A binder for this site on an AsnC family transcriptional regulator faces a mixed chemical problem: helices that set leucines among charged side chains, and loops whose backbone groups need hydrogen-bond partners once water is displaced. The binder here is an antibody Fv. All structures and outcomes described are computed predictions for the interface, not measurements.

Target sequence: MTENFLLDPSDIRVLRVLQRDASQSIAEIARAAGMSQTPCWRRIKKLKEMGVIRQVAAIVDREAVGLGFVAYAFVKLTVPSRENMETFDKLVHHWQEVVTCERITGAVDYLIKVVTEDIKAYDNFLRLKLLDNTLVSDVQSRIVVNTVKDTVALPLRER

Starting design: VH: EVQLVQSGAEVKKPGASVKVSCKASGYNFTDYGIHWVRQAPGQGLEWIGYIRPGIDLITYARKFQGRVTMTADTSTSTVYMELSSLRSEDTAVYYCARQDYNPELNRAYWGQGTLVTVSS VL: DVQVTQSPSSLSASVGDRVTITCRSSQSFRRRNGKYFFSWYLHKPGKAPQLLIYEASSRQSGVPDRFSGSGSGTDFTLTISSLQPEDFATYYCQQAVAFKWTFGQGTKVEIK

Folding the sequences together gives this model.
Amino acid sequence: MTENFLLDPSDIRVLRVLQRDASQSIAEIARAAGMSQTPCWRRIKKLKEMGVIRQVAAIVDREAVGLGFVAYAFVKLTVPSRENMETFDKLVHHWQEVVTCERITGAVDYLIKVVTEDIKAYDNFLRLKLLDNTLVSDVQSRIVVNTVKDTVALPLRER
Amino acid sequence: EVQLVQSGAEVKKPGASVKVSCKASGYNFTDYGIHWVRQAPGQGLEWIGYIRPGIDLITYARKFQGRVTMTADTSTSTVYMELSSLRSEDTAVYYCARQDYNPELNRAYWGQGTLVTVSS
Amino acid sequence: DVQVTQSPSSLSASVGDRVTITCRSSQSFRRRNGKYFFSWYLHKPGKAPQLLIYEASSRQSGVPDRFSGSGSGTDFTLTISSLQPEDFATYYCQQAVAFKWTFGQGTKVEIK
């Protein structure tokens, strides 16, 4: 059963404030969203219970923690059946190097974002994990040269 | 070096269960899956299934679905294959095996085999 | 499910003979580089199966060069150019895909 997410303009204002900085006090969030503290707190609680706010987590600078290499890999399965796609999904969930995995339309089956410390670590991931099986027929890598924009903020509209 | 060492021979009665172990060493246990294969007397090699330790990824051959259970214990680097409701035709040598598909390394590793005899 | 048909089921041969074993798979599985997920194994009673050929045509380390594999698509062949006494055994082809293995029925090579 799928619930309708009916969000009013005040919910959207709260979400906009939280997307910029969720570590602020309730007083600061309420002021920025144009409401008093009690209704603000109640709305945040509601949004979490509904699953509109999925989690609150720190955003880590990957360069600062020694994860300086990013690649996008286009992955083609040998046989893209429902069973084989479910198998690939299970493998991906256990590969810590893979931070995003999306099934896409077109000539390949998946797009994955892989984060490692350097190109040797990426090559090890390809050879020891992604390609060491009979599930994957082809991988095409695109190496990130420079990150121009990387945001978690969605373009929210009040209506 | 990679080694797969299996448990010893078993004699069972029809209707019982058998649980064969395969202890892996010489590699990171959760990085590779293990296949199970058997050969009954006068018969060919028959694939039973596959388990990837540390991941919820287990596949059984259709013939064995419902009678076979595969498990792994990461603390001891051991996989297990349990076959229930045994019949005389389940008498066979059972093998665990790993085969790599890394483009630079294509290697196979097999356990020594475990004889399971089912007799009344 | 993948089906693999191996022939012959048995053969008798003498030392020095050329031996040819064939397998046909119901489906073809390969990587873009042209390598096939297809292998040949040797099996003797009381011993574990031994990988001879992987990727249809590549010899495993330590396997004598009298063993060769060939084929493409769905049709594969193992050839022993000059049979030796240690080669009397049962041979199996194997198709692999998505962590599932399918063995051919086997070919028993016996001394004539």

Binder residues are marked HC for heavy chain or LC for light chain, and unmarked residues belong to the target. Numbering runs sequentially along each chain and follows no antibody convention.

Q: What does HC N102I, in CDR-H3, do to the starting design?

A: Predicted affinity increases. HC Asn102 rests against Asp132 and hydrogen-bonds to it through the binder's backbone. Isoleucine keeps both contacts and also reaches Leu128, although HC Leu57 loses touch with Leu91. The likely benefit is that a nonpolar side chain now covers a helix leucine. This becomes the best design so far, the base on which each new trial is built and judged.

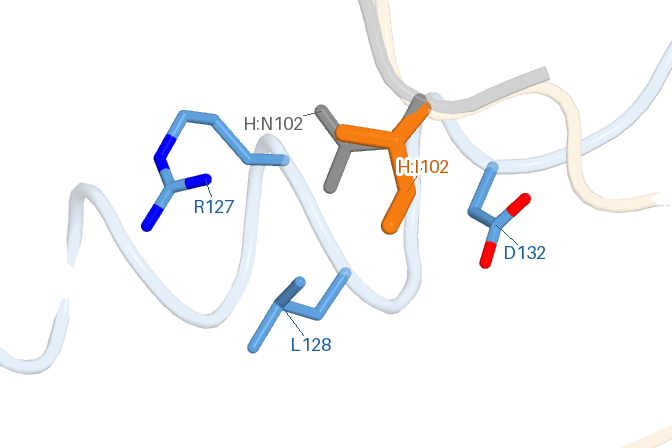
HC N102I beside Arg127, Leu128 and Asp132, with the old side chain gray, the new one orange and target residues blue. Each close-up shows one of several predicted models, with close polar atoms joined by dashes; the text follows the consensus of the predictions, so the two can differ.

Q: How does LC R31V, in CDR-L1, fare?

A: It gives a poorer predicted binder. LC Arg31 hydrogen-bonds to the backbone of Leu131, Asn133 and Val136 while lying against Leu131 and Ser137. Valine retains only the Ser137 contact. Arginine's long reach and several donor groups probably suit this run of backbone in a way that a short hydrocarbon cannot, and it stays.

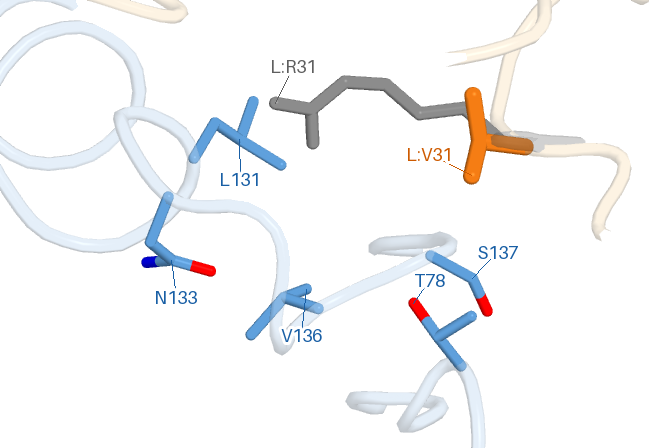
LC R31V with Thr78, Leu131, Asn133, Val136 and Ser137.

Q: What happens with HC D100G, in CDR-H3?

A: Predicted affinity decreases. HC Asp100 sits near Asp132, another negative charge, so removing it might seem helpful. Glycine hardly meets the target, however, and nearby contacts shift: HC Ile102 leaves Leu128 and HC Pro103 leaves Leu131, while new contacts form with Arg127 and Asp132. Glycine's flexibility may unsettle the loop shape that covers the two leucines. The aspartate is kept.

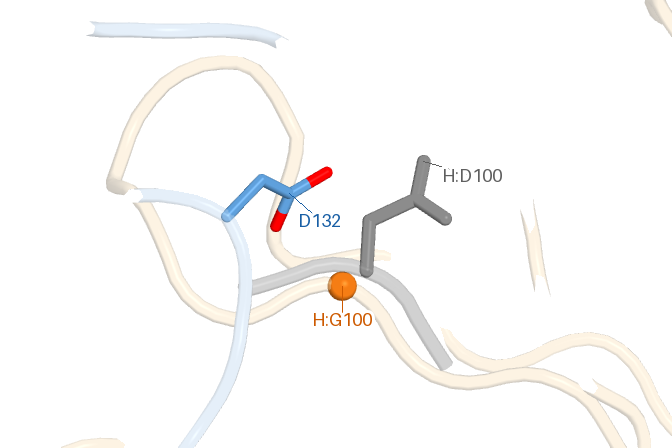
HC D100G next to Asp132.

Q: What comes of pairing LC R32H in CDR-L1 with LC A98Y in CDR-L3?

A: The pair brings a predicted loss. Histidine keeps the backbone hydrogen bond of LC Arg32 to Ser137 but gives up its salt bridge to Asp138. Tyrosine adds packing against Val79, Asn84 and Leu135, yet loses the backbone-to-backbone bond that LC Ala98 makes with Thr134. LC Phe29 also slips off Val79, and LC Arg31 off Val136 and Ser137. The bulky ring may displace its neighbours, but the two effects are not separated here. Neither substitution is retained.

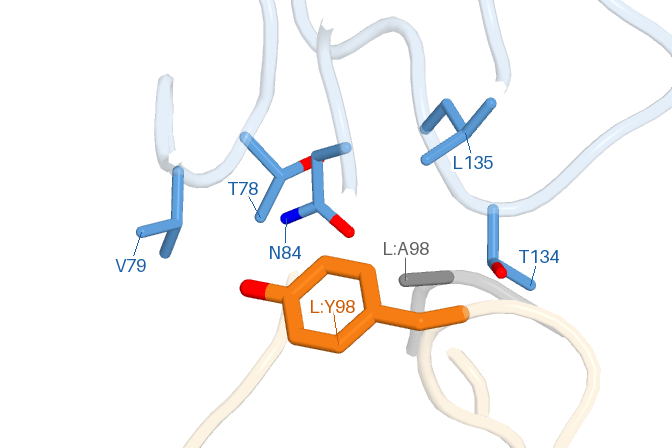
LC A98Y among Thr78, Val79, Asn84, Thr134 and Leu135.

Q: What is the effect of LC V97L, in CDR-L3?

A: Predicted affinity is about the same. Valine touches Thr78, and the longer leucine reaches Val79 as well. Meanwhile HC Tyr101 stops packing against Asp132, and LC Ala98 loses its backbone-to-backbone bond with Thr134. These changes may cancel out, and valine remains.

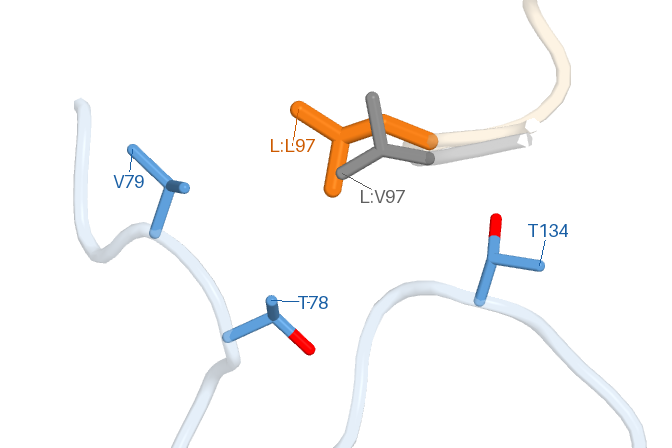
LC V97L near Thr78, Val79 and Thr134.

Q: How does LC R30S, in CDR-L1, compare?

A: There is no clear predicted gain or loss. Arginine and serine each only graze Ser137, so size and charge seem to matter little at this edge of the interface. The best design so far keeps its arginine.

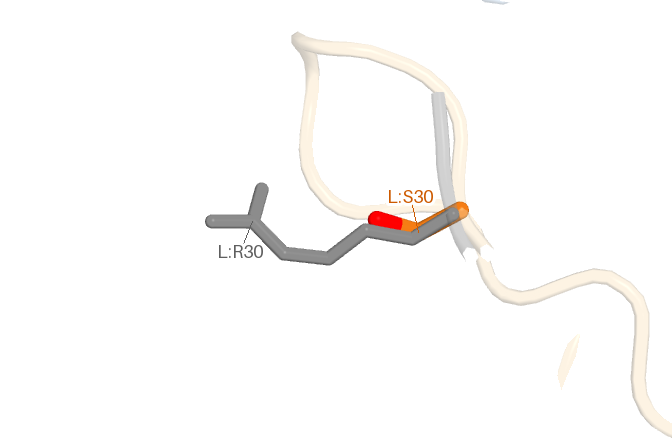
LC R30S, with no target residue near enough to be drawn.

Q: What does HC I102V do?

A: It makes a comparable predicted binder. Valine is one carbon smaller but preserves the packing against Leu128 and Asp132 and the backbone hydrogen bond to Asp132. Either branched, nonpolar side chain appears large enough for this patch. Isoleucine stays in place.

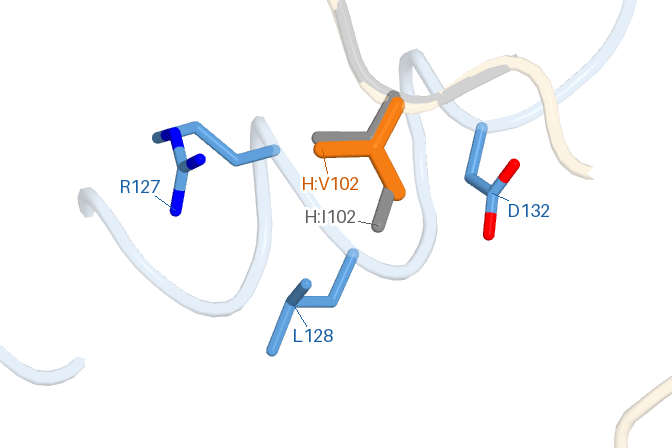
HC I102V beside Arg127, Leu128 and Asp132.

Q: What follows from LC R32Y?

A: Predicted affinity holds roughly steady. Tyrosine forfeits the salt bridge to Asp138 but still lies against that residue, keeps the backbone bond to Ser137 and adds contact with Leu131. Next door, LC Arg31 loses its Leu131 packing and its bonds to Asn133 and Val136. The ring's packing may compensate, along with a new contact between HC Pro103 and Arg127, and the salt bridge looks dispensable. The substitution is not carried forward.

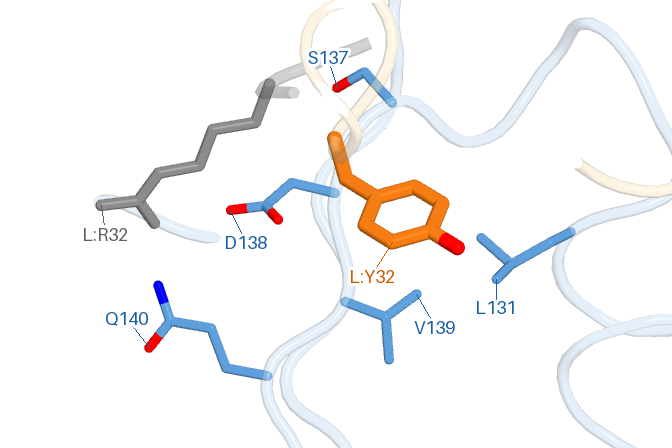
LC R32Y with Leu131, Ser137, Asp138, Val139 and Gln140.

Q: How do HC L105E, in CDR-H3, and LC R32G fare together?

A: They yield a predicted gain. HC Leu105 has no lasting contact with the target, whereas glutamate forms a salt bridge with the positively charged Arg127. LC Gly32 loses the packing and salt bridge with Asp138 but keeps the backbone bond to Ser137, which needs no side chain. The new charge pair is a plausible cause, though neither substitution is tested alone. Both enter the best design so far.

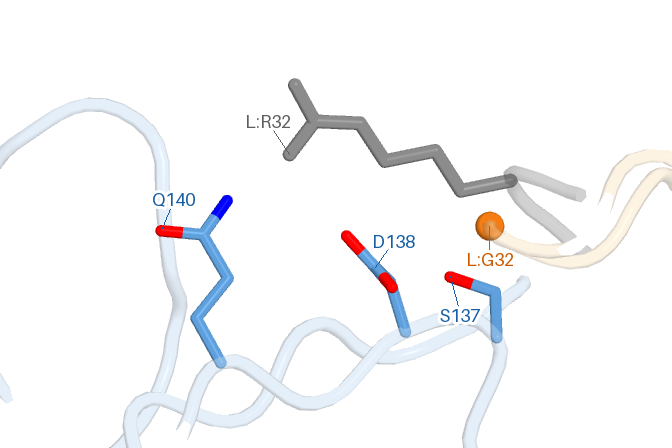
LC R32G beside Ser137, Asp138 and Gln140.

Q: What happens when HC I102N is combined with HC E105R?

A: The result is a poorer predicted binder. Asparagine still meets Arg127 and Asp132 but no longer covers Leu128. HC Arg105 only brushes Leu128 and cannot pair with the like-charged Arg127, which turns to HC Glu104. HC Pro103 also comes away from Leu131. Reduced leucine coverage and the charge reversal could each contribute, and HC Ile102 and HC Glu105 are kept.

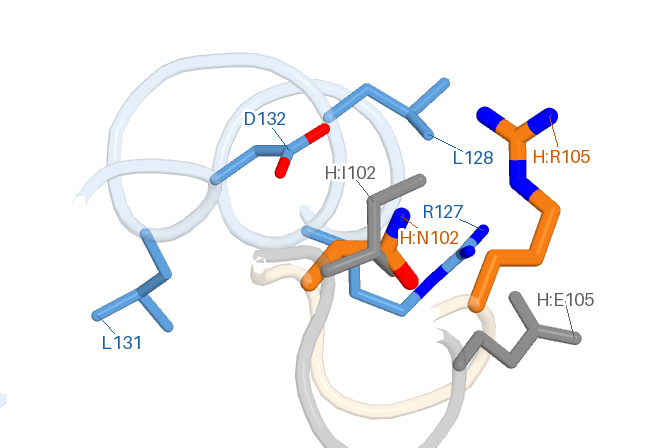
HC I102N and HC E105R with Arg127, Leu128, Leu131 and Asp132.

Q: What comes of HC T30N in CDR-H1 with HC R52Y in CDR-H2?

A: This variant is a better predicted binder. HC Thr30 makes no consistent contact, while asparagine at that position hydrogen-bonds through its backbone to His94. HC Arg52 scarcely reaches Leu91, but tyrosine packs against it. Around them, HC Asp31 gains a hydrogen bond to His94, and HC Ile55 spreads onto Lys90 and Leu91, although LC Arg31 loses its bond to Asn133. An aromatic ring plausibly suits a leucine flanked by lysine better than a positive charge does, but the credit belongs to the pair. Both are carried forward.

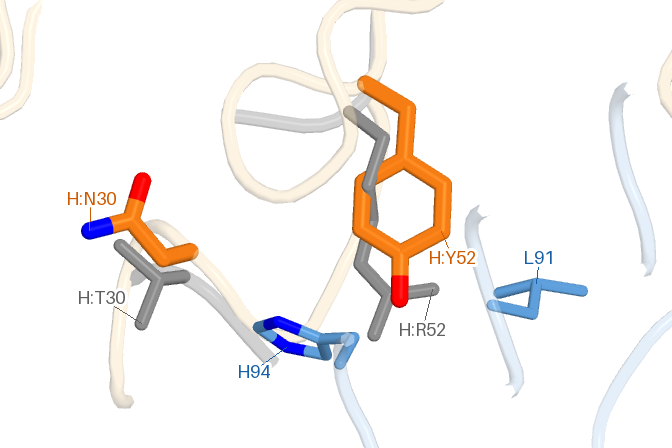
HC R52Y and HC T30N near Leu91 and His94.

Q: What is the effect of LC V97T?

A: Predicted affinity decreases. Threonine has nearly the shape of valine, with a hydroxyl replacing one methyl group, yet it loses the Thr78 contact and only skims Thr134. The heavy chain also sheds some packing against Thr87, Arg127 and Asp132. Since leucine is tolerated here, the position seems to favor nonpolar character over an exact shape. Valine is retained.

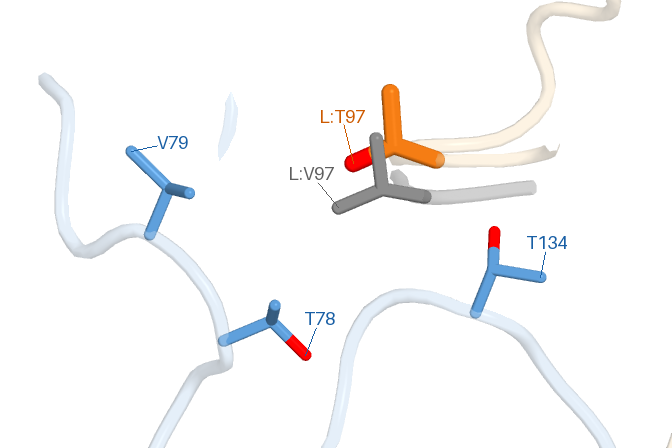
LC V97T near Thr78, Val79 and Thr134.

Q: How does LC F37S in CDR-L1 fare with LC A96L in CDR-L3?

A: The predicted loss is large. Serine still touches Thr134, though it offers much less surface than phenylalanine. LC Ala96 hardly meets Thr134, while leucine presses on Asn133 and Thr134 and bonds to the latter through its backbone. HC Tyr101 and LC Ala98 gain backbone bonds to Asn133, but HC Tyr101 loses its packing against Asp132 and Asn133, and HC Ile102 its hydrogen bond to Asp132. Moving bulk between these positions may change how the target loop sits between the chains, with neither substitution singled out. Both are set aside.

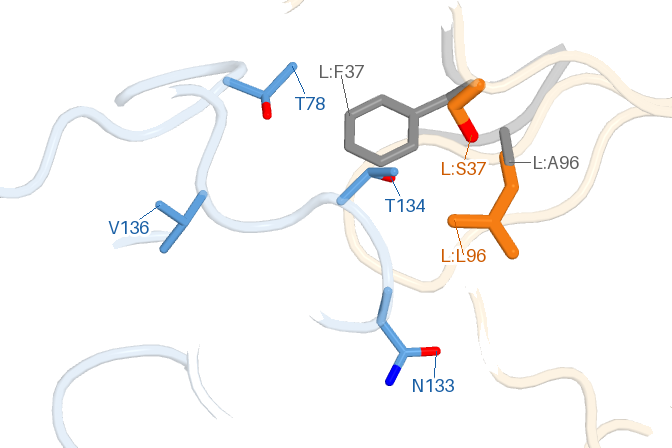
LC F37S and LC A96L with Thr78, Asn133, Thr134 and Val136.

Q: What do HC I55E in CDR-H2 and HC Y101F in CDR-H3 do together?

A: Predicted affinity decreases sharply. HC Ile55 lies across Lys90, Leu91 and His94, whereas glutamate contacts only His94, adding a hydrogen bond there. HC Leu57 picks up Lys90 and Leu91, but the backbone bonds from HC Asn30 to His94 and HC Asp56 to Lys90 disappear. Phenylalanine, lacking tyrosine's hydroxyl, loses the packing against Asp132 while keeping the position's other contacts. A charge on a largely nonpolar patch, the missing hydroxyl, or both could be responsible. Neither substitution is kept.

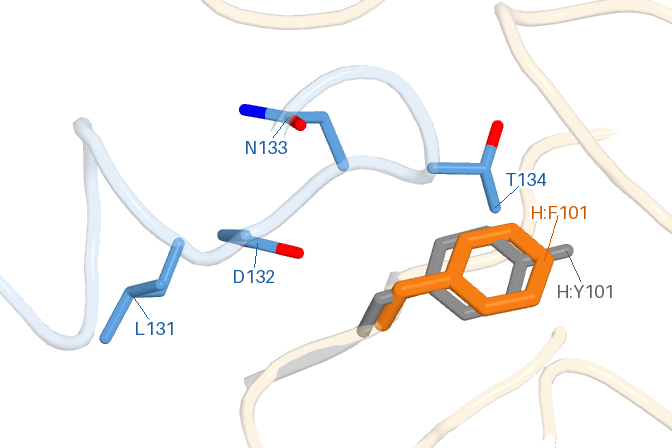
HC Y101F beside Leu131, Asp132, Asn133 and Thr134.

Q: Which design ranks highest overall?

A: It carries HC T30N, HC R52Y, HC N102I, HC L105E and LC R32G. It is a far better predicted binder than the starting design, and its interface is modelled with confidence.

Final design: VH: EVQLVQSGAEVKKPGASVKVSCKASGYNFNDYGIHWVRQAPGQGLEWIGYIYPGIDLITYARKFQGRVTMTADTSTSTVYMELSSLRSEDTAVYYCARQDYIPEENRAYWGQGTLVTVSS VL: DVQVTQSPSSLSASVGDRVTITCRSSQSFRRGNGKYFFSWYLHKPGKAPQLLIYEASSRQSGVPDRFSGSGSGTDFTLTISSLQPEDFATYYCQQAVAFKWTFGQGTKVEIK

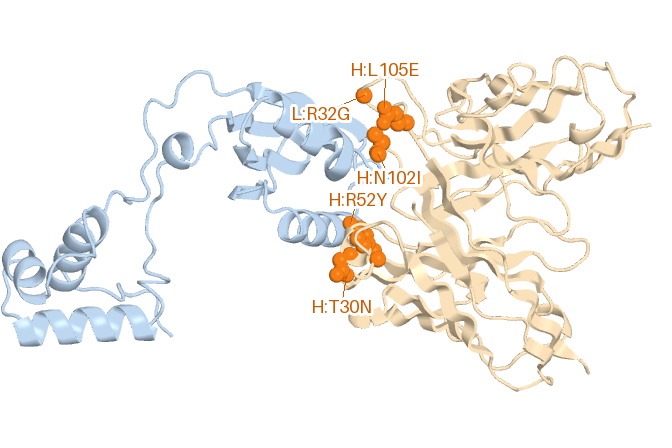
The whole final complex, with the target pale blue, the binder pale orange and the side chains that differ from the start shown as orange spheres.

Q: What does this target want from a binder?

A: On the helices, the predictions favor covering the leucines: isoleucine or valine at HC 102 against Leu128, HC Pro103 against Leu131, and HC Tyr52 and HC Ile55 against Leu91. They also favor designs with polar partners alongside, namely HC Glu105 for Arg127 and HC Asn30 and HC Asp31 for His94. The evidence for HC 30, 52, 55 and 105 comes only from paired substitutions.

From Leu131 to Ser137, the favored designs rely heavily on hydrogen bonds involving backbone. LC Arg31 supplies a long donor side chain, while LC 32, LC 98, HC 101 and HC 102 use their own backbones. The rings of HC Tyr101, LC Phe37 and LC Phe99 pack around this stretch, and valine or leucine at LC 97 covers Thr78. A salt bridge to Asp138 appears optional.

The predictions argue against valine at LC 31, threonine at LC 97 and glycine at HC 100, even though that glycine removes a like-charge pairing. With less certainty about the individual cause, they also disfavor extra bulk at LC 96 or LC 98, a small residue at LC 37, phenylalanine at HC 101, a negative charge at HC 55 and a positive one at HC 105.